Interviewer: The target is a DUF501 domain-containing protein from the Terrabacteria group, possibly one domain of it: MDDREAVRRQLGREPRPFRVAARCPHGLPSVIENEPSRSMPTTFWVTCPSLEAAISRVEAAGGVRAAQREVGEARVEEIHEEHRRRYGTRVAGVREGGYVKCLHAFTALHLAGALPNPVAEWTLRRLDRTYPEDGCCTLRTLRPA

The starting design is a 79-residue minibinder: MTLREALEIERSPEYRRAMAAIRRRYPGLYRNGRRTRAALVAEMRAARARGDEPTYRGDLSSFESALEFYRPLYERLQQ

Predicted structure:
């Protein structure tokens, strides 16, 4: 299965132009970089359902606030400012302030190699059961009809 | 870490024993991982040669993710 078909199935819709920025251990896309357009700036998305769910479990355990506290408001502000310089927006569209809206956006930037950051490092250390051993949900959901 | 450091981890006796156990227990995962690893290394070398830093870093990140995935899997297989 090619990358475009894999991402189409991961998103549940036809993707805009993108490149694969990172892969899971099963070789499927895990993070994509969306090409900028008139209506949308460059963005990085976690597309692997297993990775997305693992990050969401960290969030459900209070990870957004915990990561922000550990990293510190000043350091998060520096990340947002660098993201604005590179991509024209703050991370996840945060308008102002040194706070974390979601861990997925920071993790995507880090895994893509686009903007390594301590919020992602904190998140990655706490991931648990990120990928299934016998083929992840993407293999089960991406099989040809 | 660097590509050289990642390759050194792969050569370690501990990692090689882990991969042998994974090959026996999860042969499909092992085959998919070998193919993906080969493609990542090839792309990283090509990206470095042409100065494509974003591609190199993303592929290295993917390589690192795989190393971290196999380590705890091996530990579970020893229980």
């Amino acid at each position: 299965m090619d990358d475009r078909e894999a991402v189409r199935r991961q998103l549940g819709r036809e993707p805009r132009p993108f490149r694969v920025a990172a892969r899971c251990p099963h070789g499927l896309p895990s993070v994509i970089e969306n090409e900028p357009s008139r209506s949308m700036p460059t963005t990085f998305w976690v597309t692997c359902p297993s990775l997305e769910a693992a990050i969401s479990r960290v969030e459900a355990a209070g990870g957004v606030r915990a990561a922000q506290r550990e990293v510190g408001e000043a350091r998060v502000e520096e990340i947002h400012e660098e993201h604005r310089r590179r991509y024209g927006t703050r991370v996840a569209g945060v308008r102002e302030g040194g706070y974390v809206k979601c861990l997925h956006a920071f993790t995507a930037l880090h895994l893509a190699g686009a903007l390594p950051n301590p919020v992602a490092e904190w998140t990655l250390r706490r991931l648990d059961r990120t990928y299934p051993e016998d083929g992840c949900c993407t293999l089960r959901t991406l099989r040809p009809a | 870490m660097t590509l050289r450091e990642a390759l050194e981890i792969e050569r370690s006796p501990e990692y090689r024993r882990a991969m042998a156990a994974i090959r026996r227990r999860y042969p499909g995962l092992y085959r998919n991982g070998r193919r993906t690893r080969a493609a990542l290394v090839a792309e990283m070398r090509a990206a470095r040669a042409r100065g494509d830093e974003p591609t190199y870093r993303g592929d290295l990140s993917s390589f690192e993710s795989a190393l971290e995935f196999y380590r705890p899997l091996y530990e579970r297989l020893q229980q």

Where do they meet?

Designer: The binder's fourth helix supplies most contacts. Its Arg57, Ser61 and Ser62 hydrogen-bond to the backbone of target Gly113, Leu111 and Arg23, respectively. Binder Ala66 and Phe69 rest on target Pro25, with Phe69 also reaching Tyr131 and Pro132, while binder Arg76 forms a salt bridge with target Glu133. All structures and binding changes here come from computation, not measurement. Each step is compared with the template, the best design so far.

Interviewer: The first step is P54A. What happens?

Designer: Predicted affinity falls sharply, and the model finds no reliable pose. Binder Pro54, in the fourth helix, only grazes target Arg19 and Ala112. Such light contact hardly explains the loss, though proline's rigidity may help shape the binder.

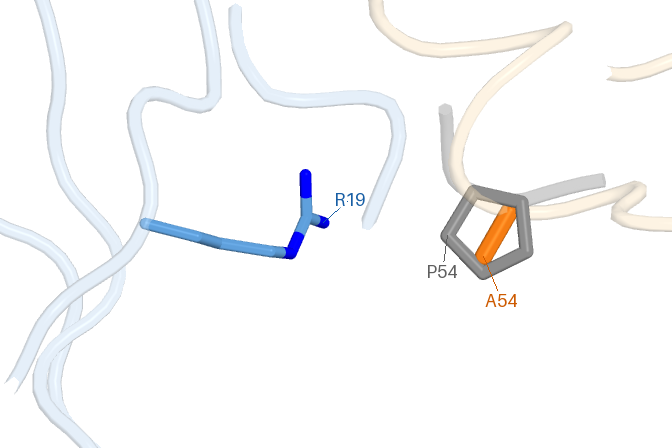
P54A overlaid on the template's pose near target Arg19, with the old side chain gray, the new one orange and target residues blue. Throughout, dashed lines are the polar contacts of just the one model drawn; some don't hold up in repeat predictions, and the text doesn't count them.

Interviewer: What about S62N?

Designer: It ranks far lower, with no dependable placement. Binder Ser62 sits against target Arg23 and bonds to its backbone. Asparagine can also form hydrogen bonds, but may be too long for such a close approach.

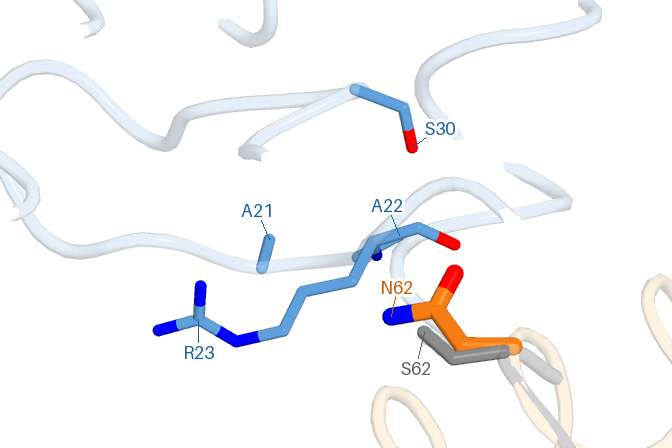
S62N overlaid on the template's pose near target Ala21, Ala22 and Arg23.

Interviewer: And the mutation Y70F?

Designer: By the model, it is much less likely to bind, and its pose is uncertain. Binder Tyr70, in the fourth helix, just brushes target Pro25. Phenylalanine removes only the hydroxyl, and the contacts don't explain why that matters.

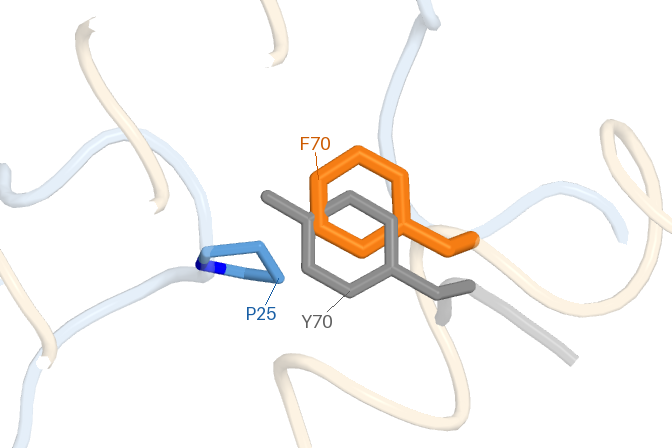
Y70F overlaid on the template's pose near target Pro25.

Interviewer: How does S62R + S65W fare?

Designer: The pair is predicted to diminish binding greatly, leaving no trustworthy pose. It replaces the serine bonded to target Arg23 and another that skims target Pro25 and Leu111. Both replacements are bulky, and arginine brings positive charge near Arg23, but their effects can't be separated.

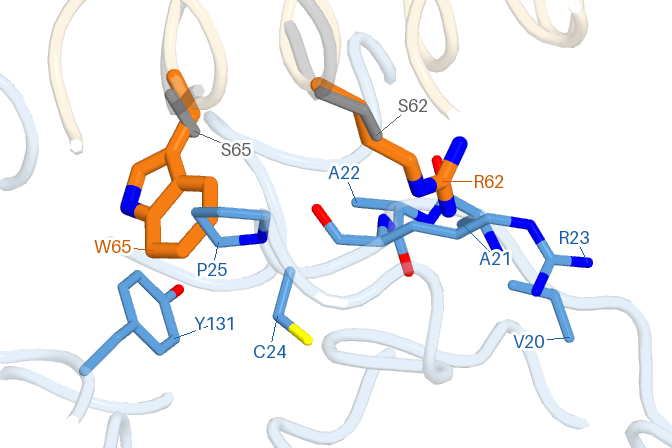
S62R + S65W overlaid on the template's pose near target Arg23, Pro25 and Tyr131.

Interviewer: What does R76V do?

Designer: It is far inferior by the score, and cannot be placed with confidence. Short, uncharged valine cannot reproduce binder Arg76's salt bridge to target Glu133, a likely reason for the loss.

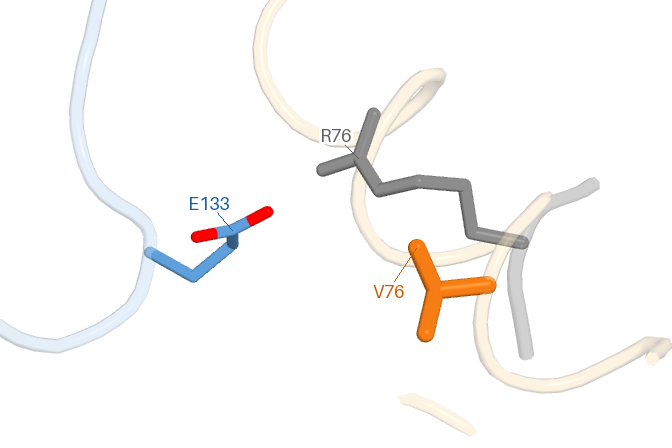
R76V overlaid on the template's pose near target Glu133.

Interviewer: What comes of L29E + G33D?

Designer: Predicted affinity falls steeply, with no settled pose. In the third helix, binder Leu29 lightly touches target His26 and Glu133, and binder Gly33 grazes target Pro25. Acids here could be repelled by Glu133 or crowd the loop, though neither mutation is isolated.

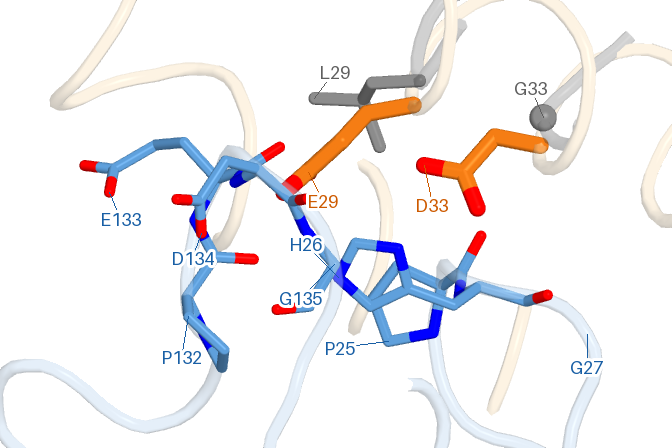
L29E + G33D overlaid on the template's pose near target Pro25, His26 and Glu133.

Interviewer: And P54A + S61A?

Designer: This ranks far lower and lacks a reliable pose. Alanine has no hydroxyl to offer target Leu111, whose backbone bonds to binder Ser61. But P54A alone already causes a large loss, so this says little about Ser61.

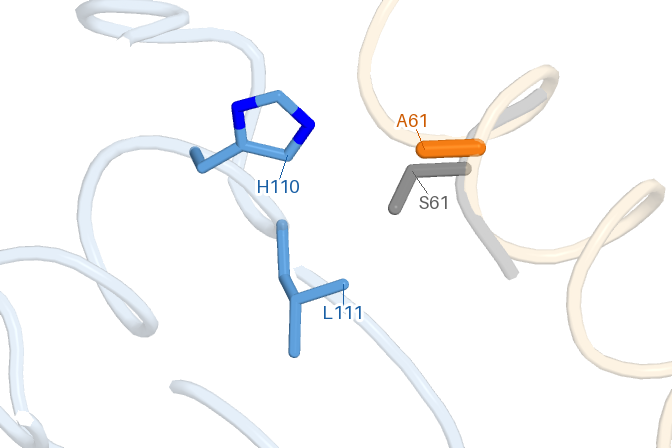
S61A overlaid on the template's pose near target His110 and Leu111.

Interviewer: What about R57Y + Y70F?

Designer: The model makes binding much less likely and leaves the pose unresolved. Tyrosine would remove the like-charge pairing of binder Arg57 with target Arg86, but might sacrifice the bond to target Gly113. Since Y70F alone is so costly on this template, R57Y's effect is unknown.

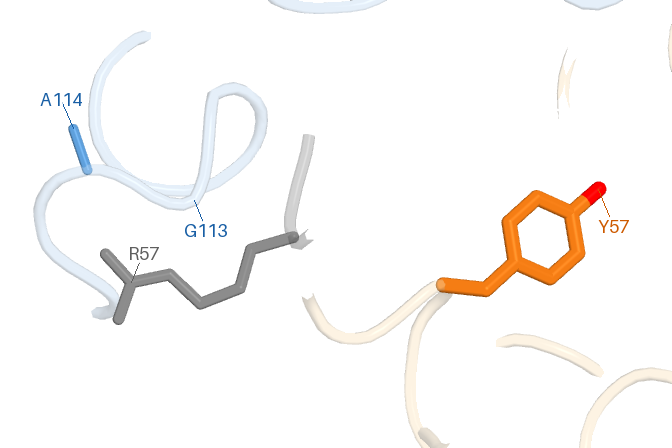
R57Y overlaid on the template's pose near target Gly113 and Ala114.

Interviewer: How does R76E turn out?

Designer: It is predicted to diminish binding severely, with no credible pose. Glutamate puts a negative charge where arginine paired with target Glu133. Together with the valine result, this suggests the position needs a positive side chain.

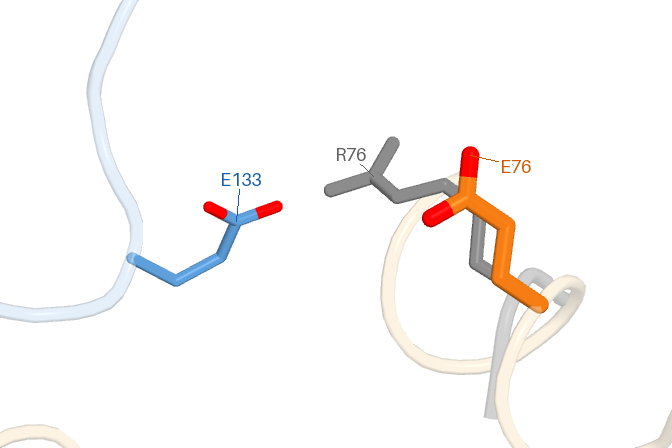
R76E overlaid on the template's pose near target Glu133.

Interviewer: What does A39W do?

Designer: Predicted affinity rises, and this becomes the template. Binder Ala39, in the third helix, has no lasting target contact, whereas tryptophan reaches target Arg23. A broad aromatic ring suits arginine's long chain and flat, charged tip, which may explain the gain. Binder Asn32 also comes to rest against target His26.

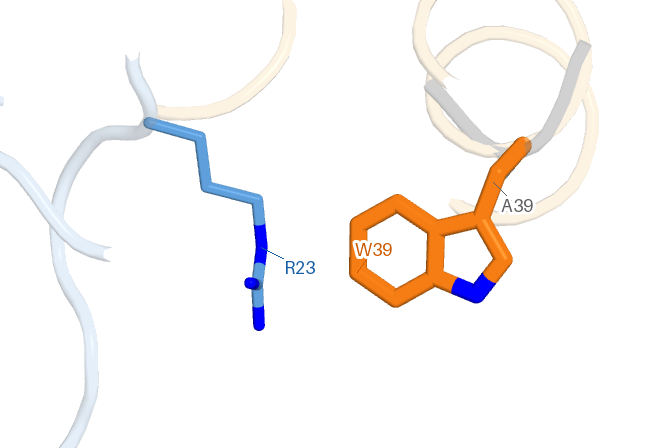
A39W beside target Arg23.

Interviewer: And Y26K + P72R?

Designer: The pair ranks far higher, so both join A39W in the template. In a binder loop, Tyr26 leans on target Glu133, while lysine only brushes it. In the fourth helix, Pro72 has no steady contact, while arginine bonds to the backbone of target Leu127.

Nearby, binder Asn32 trades packing on target His26 for a bond to its backbone. Binder Phe69 gains packing on His26, and binder Ser61 on target Leu111. Binder Leu29 loses its packing on His26, and Thr36 its bond to target Gly27. Positive charge may suit this acidic edge, and removing proline may steady the helix, but neither mutation can take sole credit.

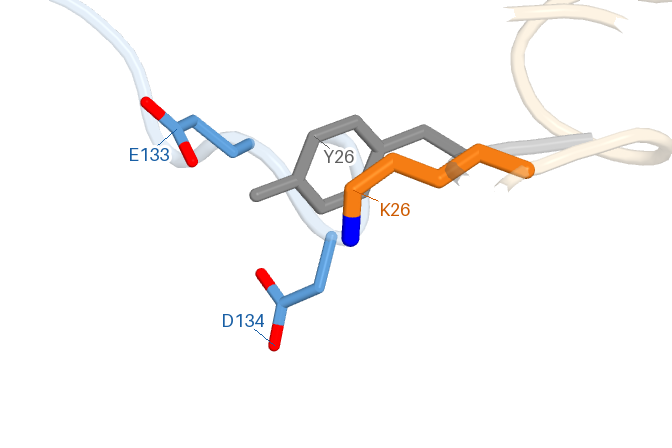
Y26K beside target Glu133 and Asp134.

Interviewer: What happens with E8A + Y70F?

Designer: Predicted affinity is about unchanged, so the template stays. Position 8, in the binder's first helix, has no steady target contact either way, and Phe70 loses tyrosine's light touch on target Pro25. Binder Arg72 gains a bond to target Asp128's backbone, while Phe69 leaves target His26. Y70F's earlier cost therefore seems to depend on the surrounding sequence.

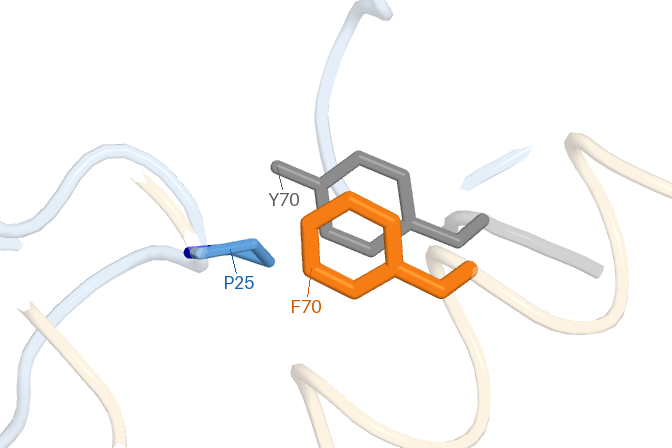
Y70F beside target Pro25.

Interviewer: What about N32P?

Designer: It is far inferior by the score, with no convincing pose. Binder Asn32 bonds to target His26's backbone. Proline cannot donate that bond, and its ring may also distort the third helix.

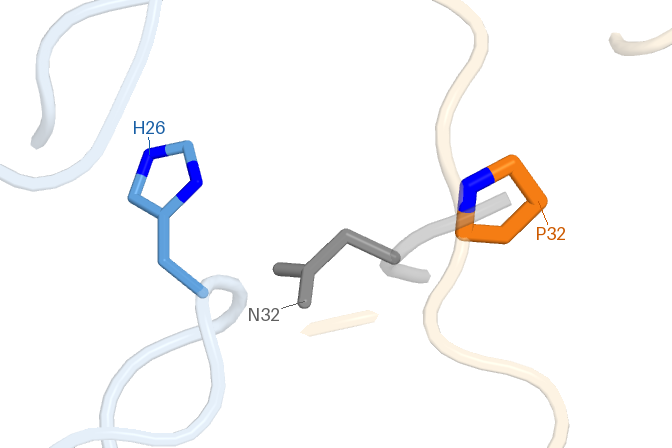
N32P overlaid on the template's pose near target His26.

Interviewer: How does D59S + S65M fare?

Designer: It ranks lower and is dropped. Binder position 59, in the fourth helix, has no steady contact before or after. Where Ser65 skims target Pro25 and Leu111, methionine presses against Leu111, Leu124 and Tyr131, and binder Phe69 also reaches target Glu133. The added packing doesn't explain the decline, which could come from either mutation.

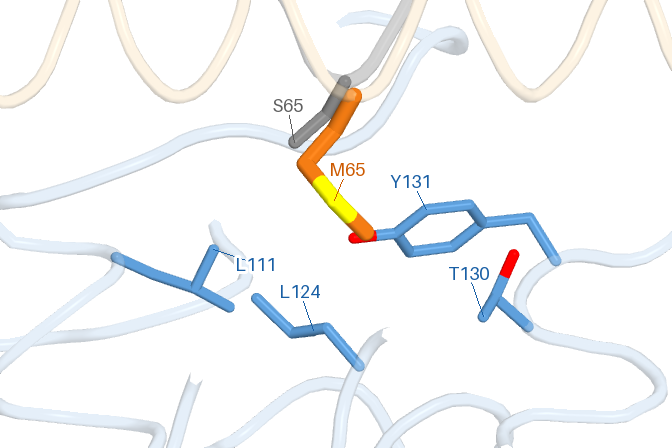
S65M beside target Leu111, Leu124 and Tyr131.

Interviewer: And A66L?

Designer: By the model, it is about as likely to bind, and the template is kept. Leucine rests on target Pro25 just as alanine does, so the extra bulk seems tolerated but unrewarded. Binder Arg57 no longer lies close to target Arg86, with no evident benefit.

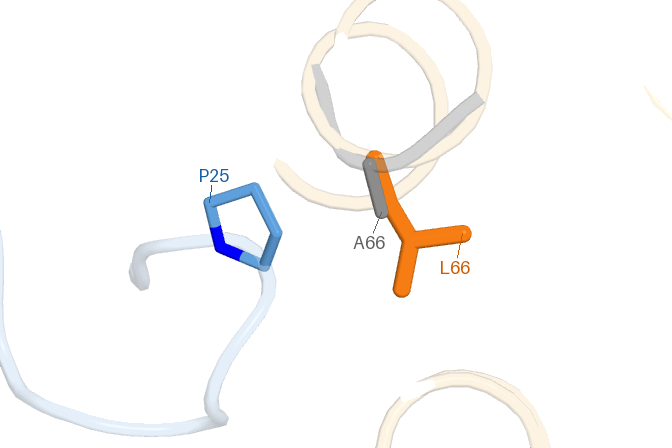
A66L beside target Pro25.

Interviewer: What comes of N32A?

Designer: It ranks about level, so Asn32 stays. Alanine gives up the bond to target His26 and only grazes that residue and Pro25. Binder Thr36 now packs and bonds at Pro25, and Leu29 meets target Glu133, while binder Ser61, Ala66 and Phe69 lose some packing. The Asn32 bond looks replaceable, so proline's penalty more likely reflects backbone strain.

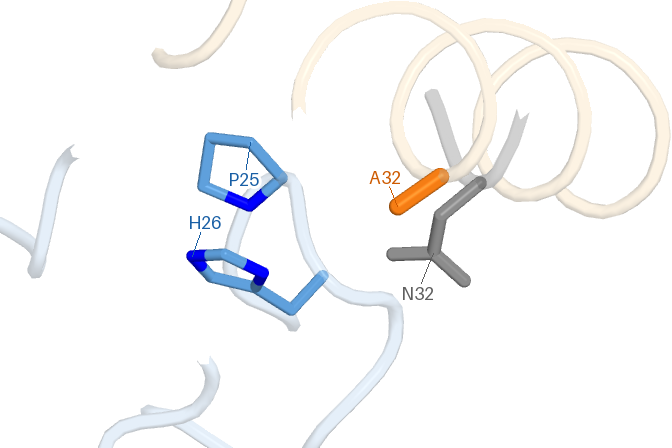
N32A beside target Pro25 and His26.

Interviewer: What does S61K + R76I do?

Designer: Predicted affinity falls sharply, and no pose is reliable. Long lysine replaces the small serine bonded to target Leu111, and isoleucine cannot keep the salt bridge to target Glu133. That fits the other losses at position 76, though S61K may contribute.

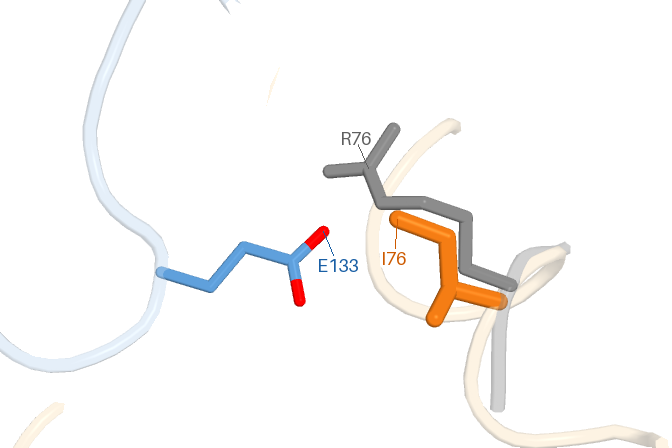
R76I overlaid on the template's pose near target Glu133.

Interviewer: And R72E?

Designer: It is about equal by the score, and the template stands. Glutamate loses the bond to target Leu127 and just brushes target Arg129. Binder Lys26 forms a salt bridge with target Glu133 and Phe69 packs there, while Ser61 and Arg76 lose some packing. These shifts may offset one another, but arginine at 72 appears dispensable.

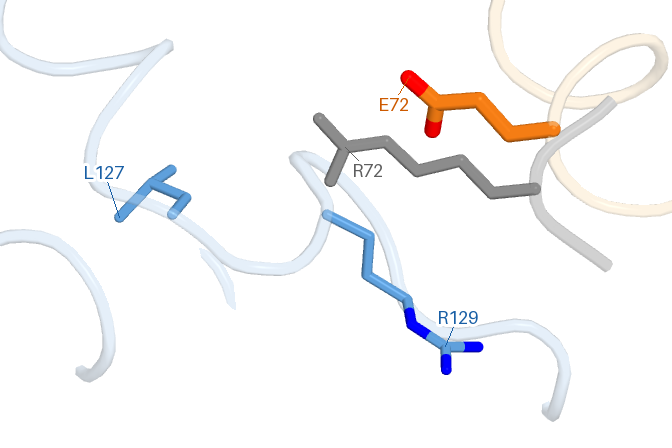
R72E beside target Leu127 and Arg129.

Interviewer: Which design is best overall?

Designer: The one carrying Y26K + A39W + P72R, which ranks far higher than the start and has a confidently predicted interface: MTLREALEIERSPEYRRAMAAIRRRKPGLYRNGRRTRAWLVAEMRAARARGDEPTYRGDLSSFESALEFYRRLYERLQQ

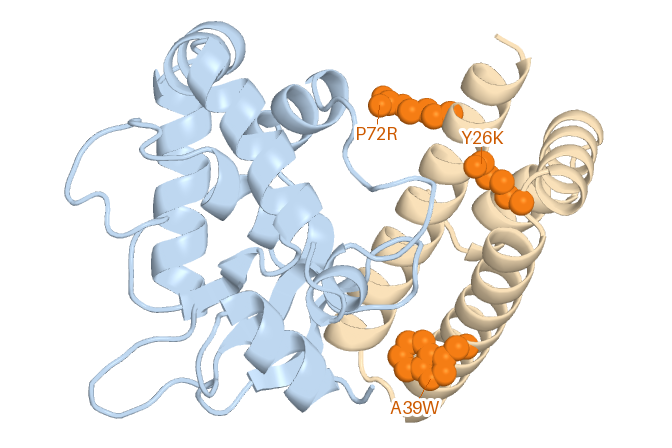
The final complex, with the target pale blue, the binder pale orange and the side chains changed from the start as orange spheres.

Interviewer: What does this target want from a binder?

Designer: The predictions favor arginine at binder position 76, facing target Glu133, and flanking target Arg23 with a small serine at 62 and a large aromatic at 39. They favor Lys26 and Arg72 as a pair, although 72 also accepts glutamate. Target Pro25 takes nonpolar packing from Phe69 and from alanine or leucine at 66. Arg57 and Ser61 supply bonds to the target's backbone, though neither is changed alone, and Phe69 is never varied.

The predictions argue for keeping Pro54 and against proline at 32, larger residues at 62, neutral or acidic residues at 76, and acids at 29 and 33 together. Added contacts alone do not guarantee better predicted binding.